# Design review: a helical minibinder for RsfS

The target was the ribosomal silencing factor RsfS from Gammaproteobacteria: MAALVVAAVDDRKGVDPVALDVSELTELTDTMVIVTGTSNRHVKAIVDNVLVAAKRSGAEILGTEGREQNDWVLIDLADVVVHVMSTEARRFYDLERLWEQPEQSVGQASASKAGAQDGSLSH

The starting design was a 65-residue minibinder: NLEKFFKMFSKAFRILFKFFIRRIEYSGGKGADPIIEEFIKLLPKFLRILDEKFIEELEEELKNQ

Backbone model:
Amino acid sequence: MAALVVAAVDDRKGVDPVALDVSELTELTDTMVIVTGTSNRHVKAIVDNVLVAAKRSGAEILGTEGREQNDWVLIDLADVVVHVMSTEARRFYDLERLWEQPEQSVGQASASKAGAQDGSLSH
Amino acid sequence: NLEKFFKMFSKAFRILFKFFIRRIEYSGGKGADPIIEEFIKLLPKFLRILDEKFIEELEEELKNQ
């Protein structure tokens, strides 16, 4: 599904598409696709092509939000959630930060050492 | 322009809220707890980003004075 969505986005010349594997970060979906449209018409064209591609594949389209203005459209395809956004909306909302992995060291195996005192080291 | 800012915030919340509500409805209620938990975890991050953008908007307007 994610590959089909990315192909549909690319077919309409979506700008800076990103496919994030969020399956270990959230239970809501497996992949989050974020792409930029350069105008409201471009956003609409990308959205329409994603919906056409999903429908032709027999995928279930759970819903869409934001099509009234086409500056941020969410397409819920169950195991993939697609965000088609204008440049301004993508920069303003910064959705990638909402589901990014928490700041944690890989291999956190032991408690803090001498830096467990108050201050930035304990955070 | 604060009016534009609040319109963008209101839209973002509406889009995300409707997404979560639709997912809860599809779960049939029994799978709702993980979805609600995800919404609760998302909300403070969303508000922090929004607060950062609000401050940036105010600073930009003051700089143009």

The site on RsfS spanned a sheet surface carrying W72, L74 and V81 alongside the acidic E65 and D76, a loop around L28, and a largely helical stretch from E88 to W99. The binder's first helix ran from target F92 and Y93 across the sheet, while its second helix met the target's L28 loop and the region around L98. All structures and binding effects described here were computed and would need to be checked by experiment.

## 1. A12→G

A12→G, in the first helix, was predicted to be tolerated, and the starting design remained the running best. Alanine had rested against target W72 and Y93. Glycine gave up that packing but formed a backbone hydrogen bond to Y93, while binder F46 reached target Y93 and L98. These gains may have offset the loss of the methyl group.

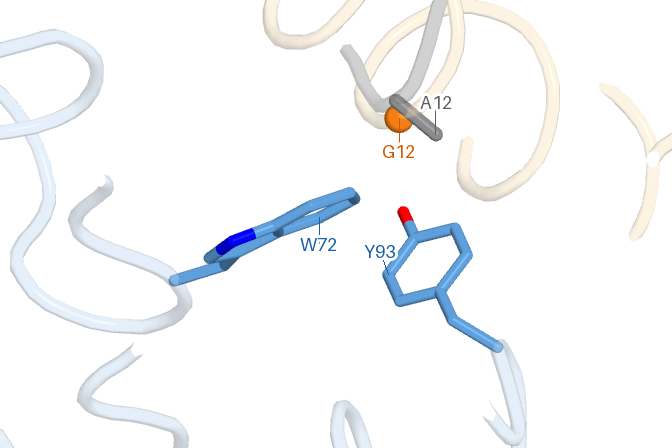
A12→G beside target W72 and Y93, with the old side chain in gray, the new one in orange and target residues in blue. These views use one predicted model apiece and draw its polar contacts as dashes; the description keeps to bonds found in a majority of the models.

## 2. F9→A/K18→N/K53→R

The combination F9→A/K18→N/K53→R was predicted to stabilize the complex and became the running best. In the first helix, position 9 only grazed target Y93 before and after, while N18 kept the lysine's contact with target E65 and added a hydrogen bond to it.

In the second helix, R53 still lay against target F92, but also hydrogen-bonded to the backbone of target R91 and F92 and formed a salt bridge with D94. Arginine's broad guanidinium group can serve several acceptors at once, which may have outweighed its closeness to the positive target R97. No mutation was tested alone, so the credit belonged to the set.

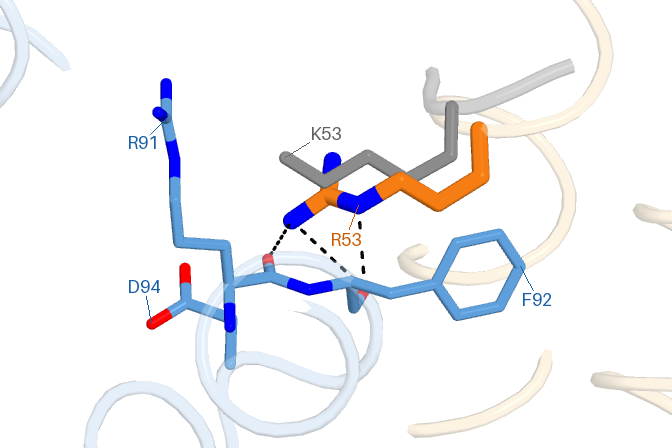
K53→R with target R91, F92 and D94.

## 3. F5→Y/R23→A/L42→A

F5→Y/R23→A/L42→A was predicted to be damaging and was dropped. Binder R23, in the first helix, had formed a salt bridge with target D76, leaned on L62 and hydrogen-bonded to the backbone of L28 and A78. Alanine could do none of this. In the second helix, A42 largely lost the leucine's contact with target L98 and W99, whereas binder Y5 stayed against target F92. Either truncation, or both, could have caused the decline.

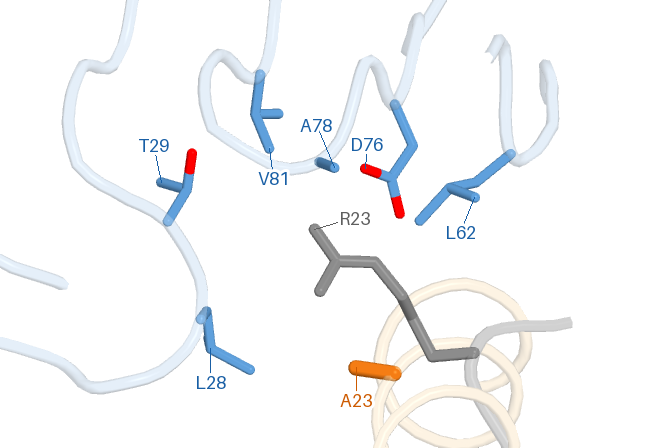
R23→A among target L28, L62, D76 and A78.

## 4. K11→R

Predictions showed K11→R to be neutral, so the running best kept its lysine. Both side chains formed a salt bridge from the first helix to target D71. Arginine traded a hydrogen bond with target Q69 for one with the backbone of G66, apparently an even exchange.

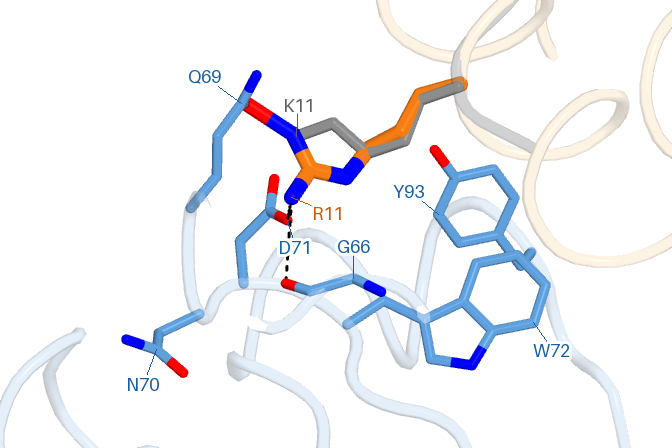
K11→R near target G66, Q69 and D71.

## 5. R23→K/F46→Y

Together, R23→K/F46→Y were predicted to destabilize the complex, and neither was kept. Lysine preserved the salt bridge with target D76 and the hydrogen bond to the L28 backbone, but lost the bond to A78 and rested on L28 instead of L62. In the second helix, Y46 touched target L98 but no longer Y93. Positive charge alone may have been insufficient at position 23, although the new hydroxyl at position 46 could also have been responsible.

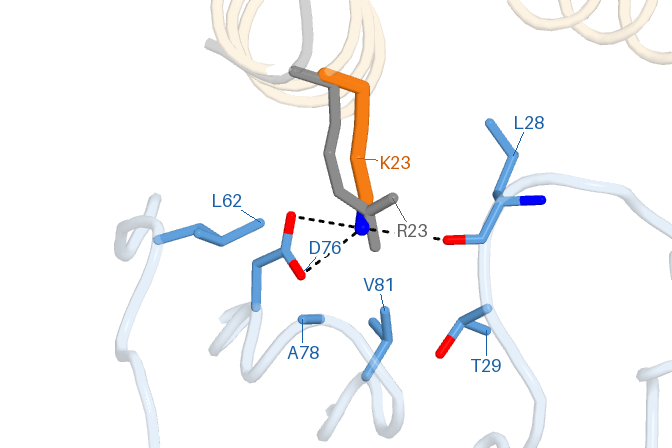
R23→K with target L28, L62, D76 and A78.

## 6. A12→G

Made on the background from variant 2, A12→G was predicted to be advantageous and was carried forward. Glycine again exchanged packing against target W72 and Y93 for a backbone hydrogen bond to Y93. This time, binder K45 gained contact with target L98, and binder I49 with target D94. Because the local change matched that in variant 1, the benefit probably depended on how the rest of the binder settled.

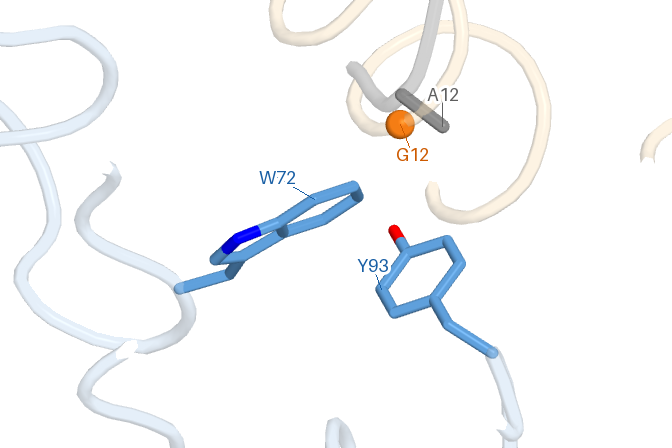
A12→G next to target W72 and Y93.

## 7. R22→M/R23→V/E52→M

R22→M/R23→V/E52→M was predicted to be severely damaging and was discarded. Each original residue had made a salt bridge: binder R22 with target E65, R23 with target D76, and E52, in the second helix, with target R97. Nonpolar replacements could supply neither those charges nor the arginines' hydrogen bonds to the target backbone. That was a plausible cause, but the variant could not be placed reliably on RsfS, leaving its new contacts unknown.

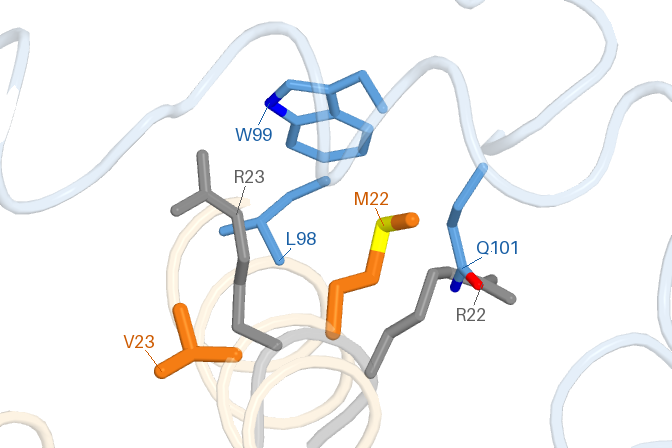
R23→V and R22→M, with the old binder laid onto the new pose and target L98, W99 and Q101 drawn.

## 8. K11→L/R23→P

A large destabilization was predicted for K11→L/R23→P, which left the running best unchanged. L11 moved against target W72 in place of the lysine's polar contacts with Q69 and D71. P23 made no lasting contact, so the arginine's network around target D76 was gone. Proline also lacks the backbone amide hydrogen that a helix uses, and may have distorted the first helix. The leucine's share was not isolated.

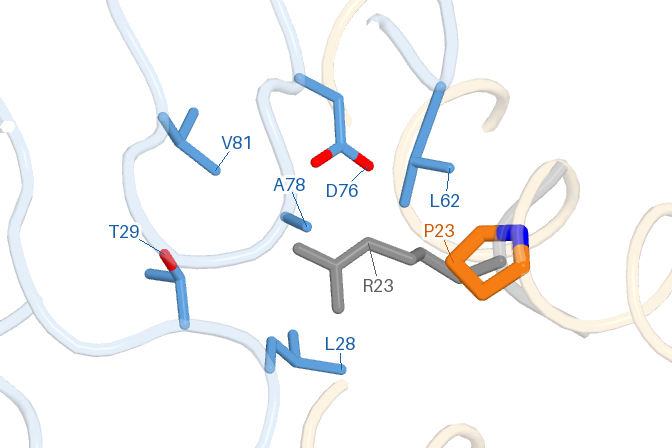
R23→P near target L28, L62, D76 and A78.

## 9. K11→E

The charge reversal K11→E was predicted to stabilize the complex and joined the running best. Lysine had hydrogen-bonded to target Q69 and paired with D71, whereas glutamate only brushed target G66, Q69 and Y93. Binder M8 also lost its packing against target Y93. These contacts did not explain the gain, but the result suggested that the salt bridge at position 11 was dispensable.

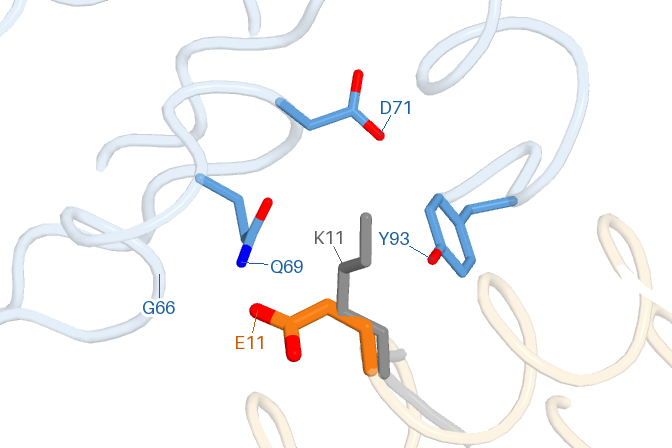
K11→E with target G66, Q69, D71 and Y93.

## 10. F19→Y

F19→Y, in the first helix, was predicted to be tolerated but was not adopted. Either ring lay across target L74, D76 and V81, and the hydroxyl gained no hydrogen bond. Nearby, binder Y26 shifted its hydrogen bond from target E60 to the L62 backbone, and binder N18 lost its bond to target E65. The shared aromatic ring appeared to do the work at position 19.

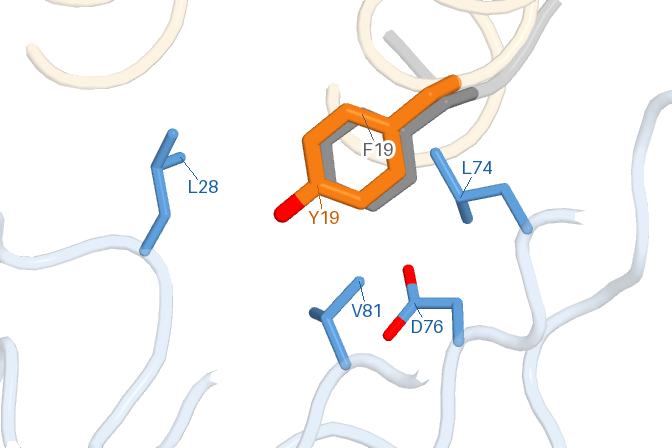
F19→Y among target L28, L74, D76 and V81.

## 11. R23→Y/F46→Y/R48→W

The variant R23→Y/F46→Y/R48→W was predicted to destabilize the complex greatly and was set aside. Beforehand, binder R23 had engaged target D76 and the surrounding backbone, F46 had touched target Y93, and R48 had scarcely reached target R97. No trustworthy binding arrangement emerged afterward. Losing R23 fitted the earlier declines, although both second-helix mutations might have contributed.

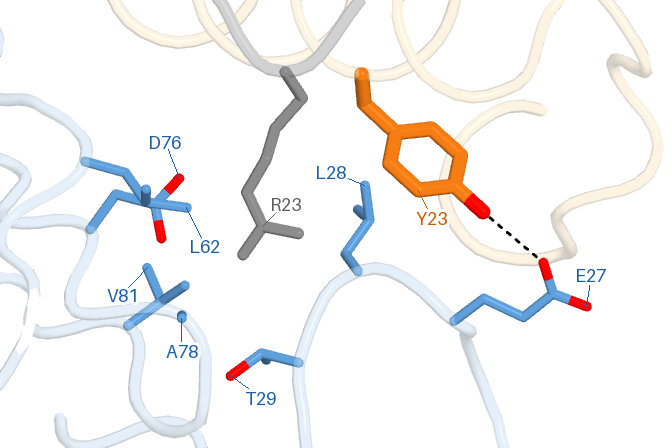
R23→Y with target residues including L28, L62, D76 and A78.

## 12. F20→Y

With F20→Y, predicted stability was essentially unchanged, and phenylalanine stayed. Tyrosine preserved this first-helix position's contact with target L28 and added a hydrogen bond to W99, while binder K45 lost its bond to the backbone of target L98. A new hydrogen bond need not bring a net gain, since its partners must give up bonds to water.

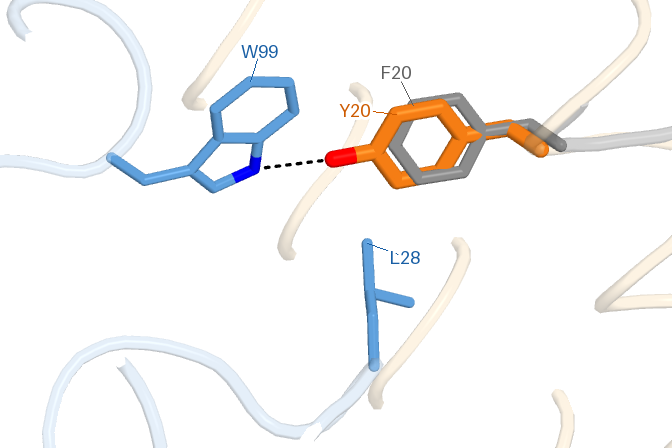
F20→Y beside target L28 and W99.

## 13. N1→S/L42→V

N1→S/L42→V was predicted to be advantageous and became the running best. Position 1, at the binder's tip, had no persistent target contact in either form. V42 maintained the contacts with target L98 and W99 that alanine had largely lost in variant 3. Binder E38 gained a hydrogen bond to target W99 and binder F19 reached target L28, although binder L16 left target W72. The shorter, branched valine may have let the helices settle more favorably, but its effect was not separated from that of the serine.

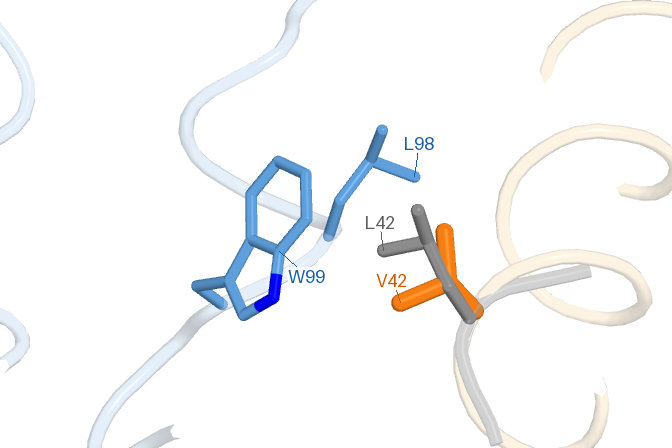
L42→V with target L98 and W99.

## 14. F19→Y

Repeated on the new running best, F19→Y was again predicted to be neutral and was not retained. Both rings contacted target L28, L74, D76 and V81, and binder N18 once more lost its hydrogen bond to target E65. This surface seemed to have room for a hydroxyl without rewarding it.

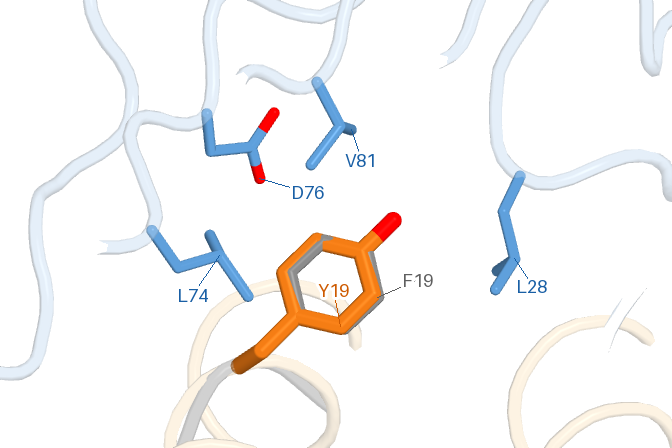
F19→Y against target L28, L74, D76 and V81.

## 15. F19→H/F20→I

The pair F19→H/F20→I was predicted to be damaging, so both phenylalanines remained. Histidine stayed against target L74 and D76 and hydrogen-bonded to the latter, but lost L28 and V81. I20 no longer held target L28 either, and binder N18 lost its bond to target E65. The new polar contact probably could not repay the reduced hydrophobic coverage, though the cost could not be divided between the mutations.

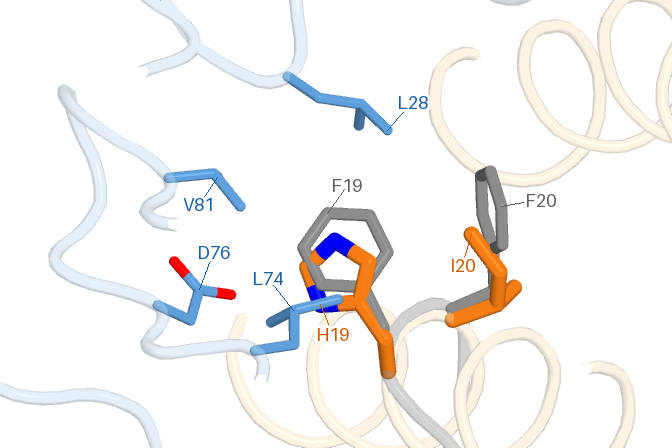
F19→H/F20→I with target L28, L74, D76 and V81.

## 16. F20→Y/K63→A

F20→Y/K63→A was predicted to be tolerated and did not displace the running best. Y20 kept contact with target L28, this time without a hydrogen bond to W99, and binder E38 lost its packing against target T26. Position 63, late in the second helix, stayed off the interface as either residue, consistent with the lack of change.

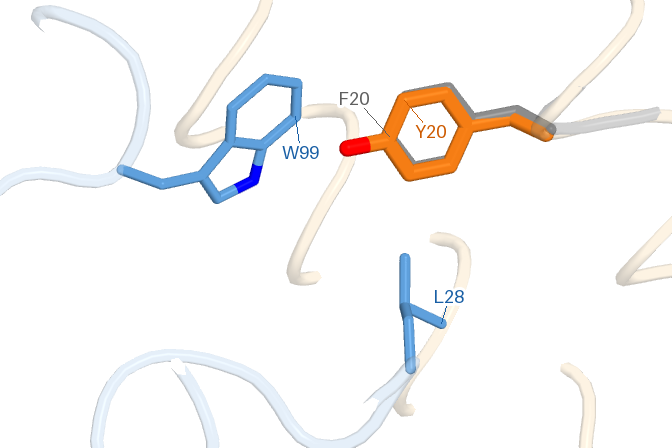
F20→Y near target L28 and W99.

## The final design

The best design was variant 13, which carried N1→S/F9→A/K11→E/A12→G/K18→N/L42→V/K53→R. It was predicted to form a far more stable complex than the starting design, with a confidently modelled interface.

Its sequence was: SLEKFFKMASEGFRILFNFFIRRIEYSGGKGADPIIEEFIKVLPKFLRILDERFIEELEEELKNQ

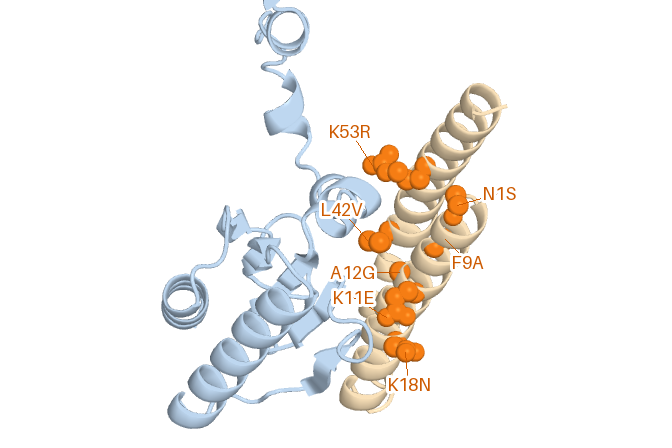
The whole final complex, with the target in pale blue, the binder in pale orange and side chains that differ from the start as orange spheres.

## What RsfS wants from a binder

The predictions favored arginine at binder position 23, where it paired with target D76 and reached the backbone of L28 and A78. Every variant that replaced it fared worse, even with lysine, although each carried other mutations. Aromatic rings suited binder positions 19 and 20, covering target L28, L74 and V81, and tyrosine offered no advantage over phenylalanine.

Near target F92 and Y93, the predictions favored glycine at binder position 12, depending on background, and the best design kept F46. Valine at 42 against target L98 and W99, arginine at 53 by the target's R91 and F92 backbone, and asparagine at 18 beside target E65 were each favored as part of a combination. At position 11, glutamate was preferred despite the loss of a salt bridge.

The predictions argued against proline at position 23, against shrinking the rings at 19 and 20 together, and against replacing the salt bridges at 22, 23 and 52 all at once with nonpolar side chains.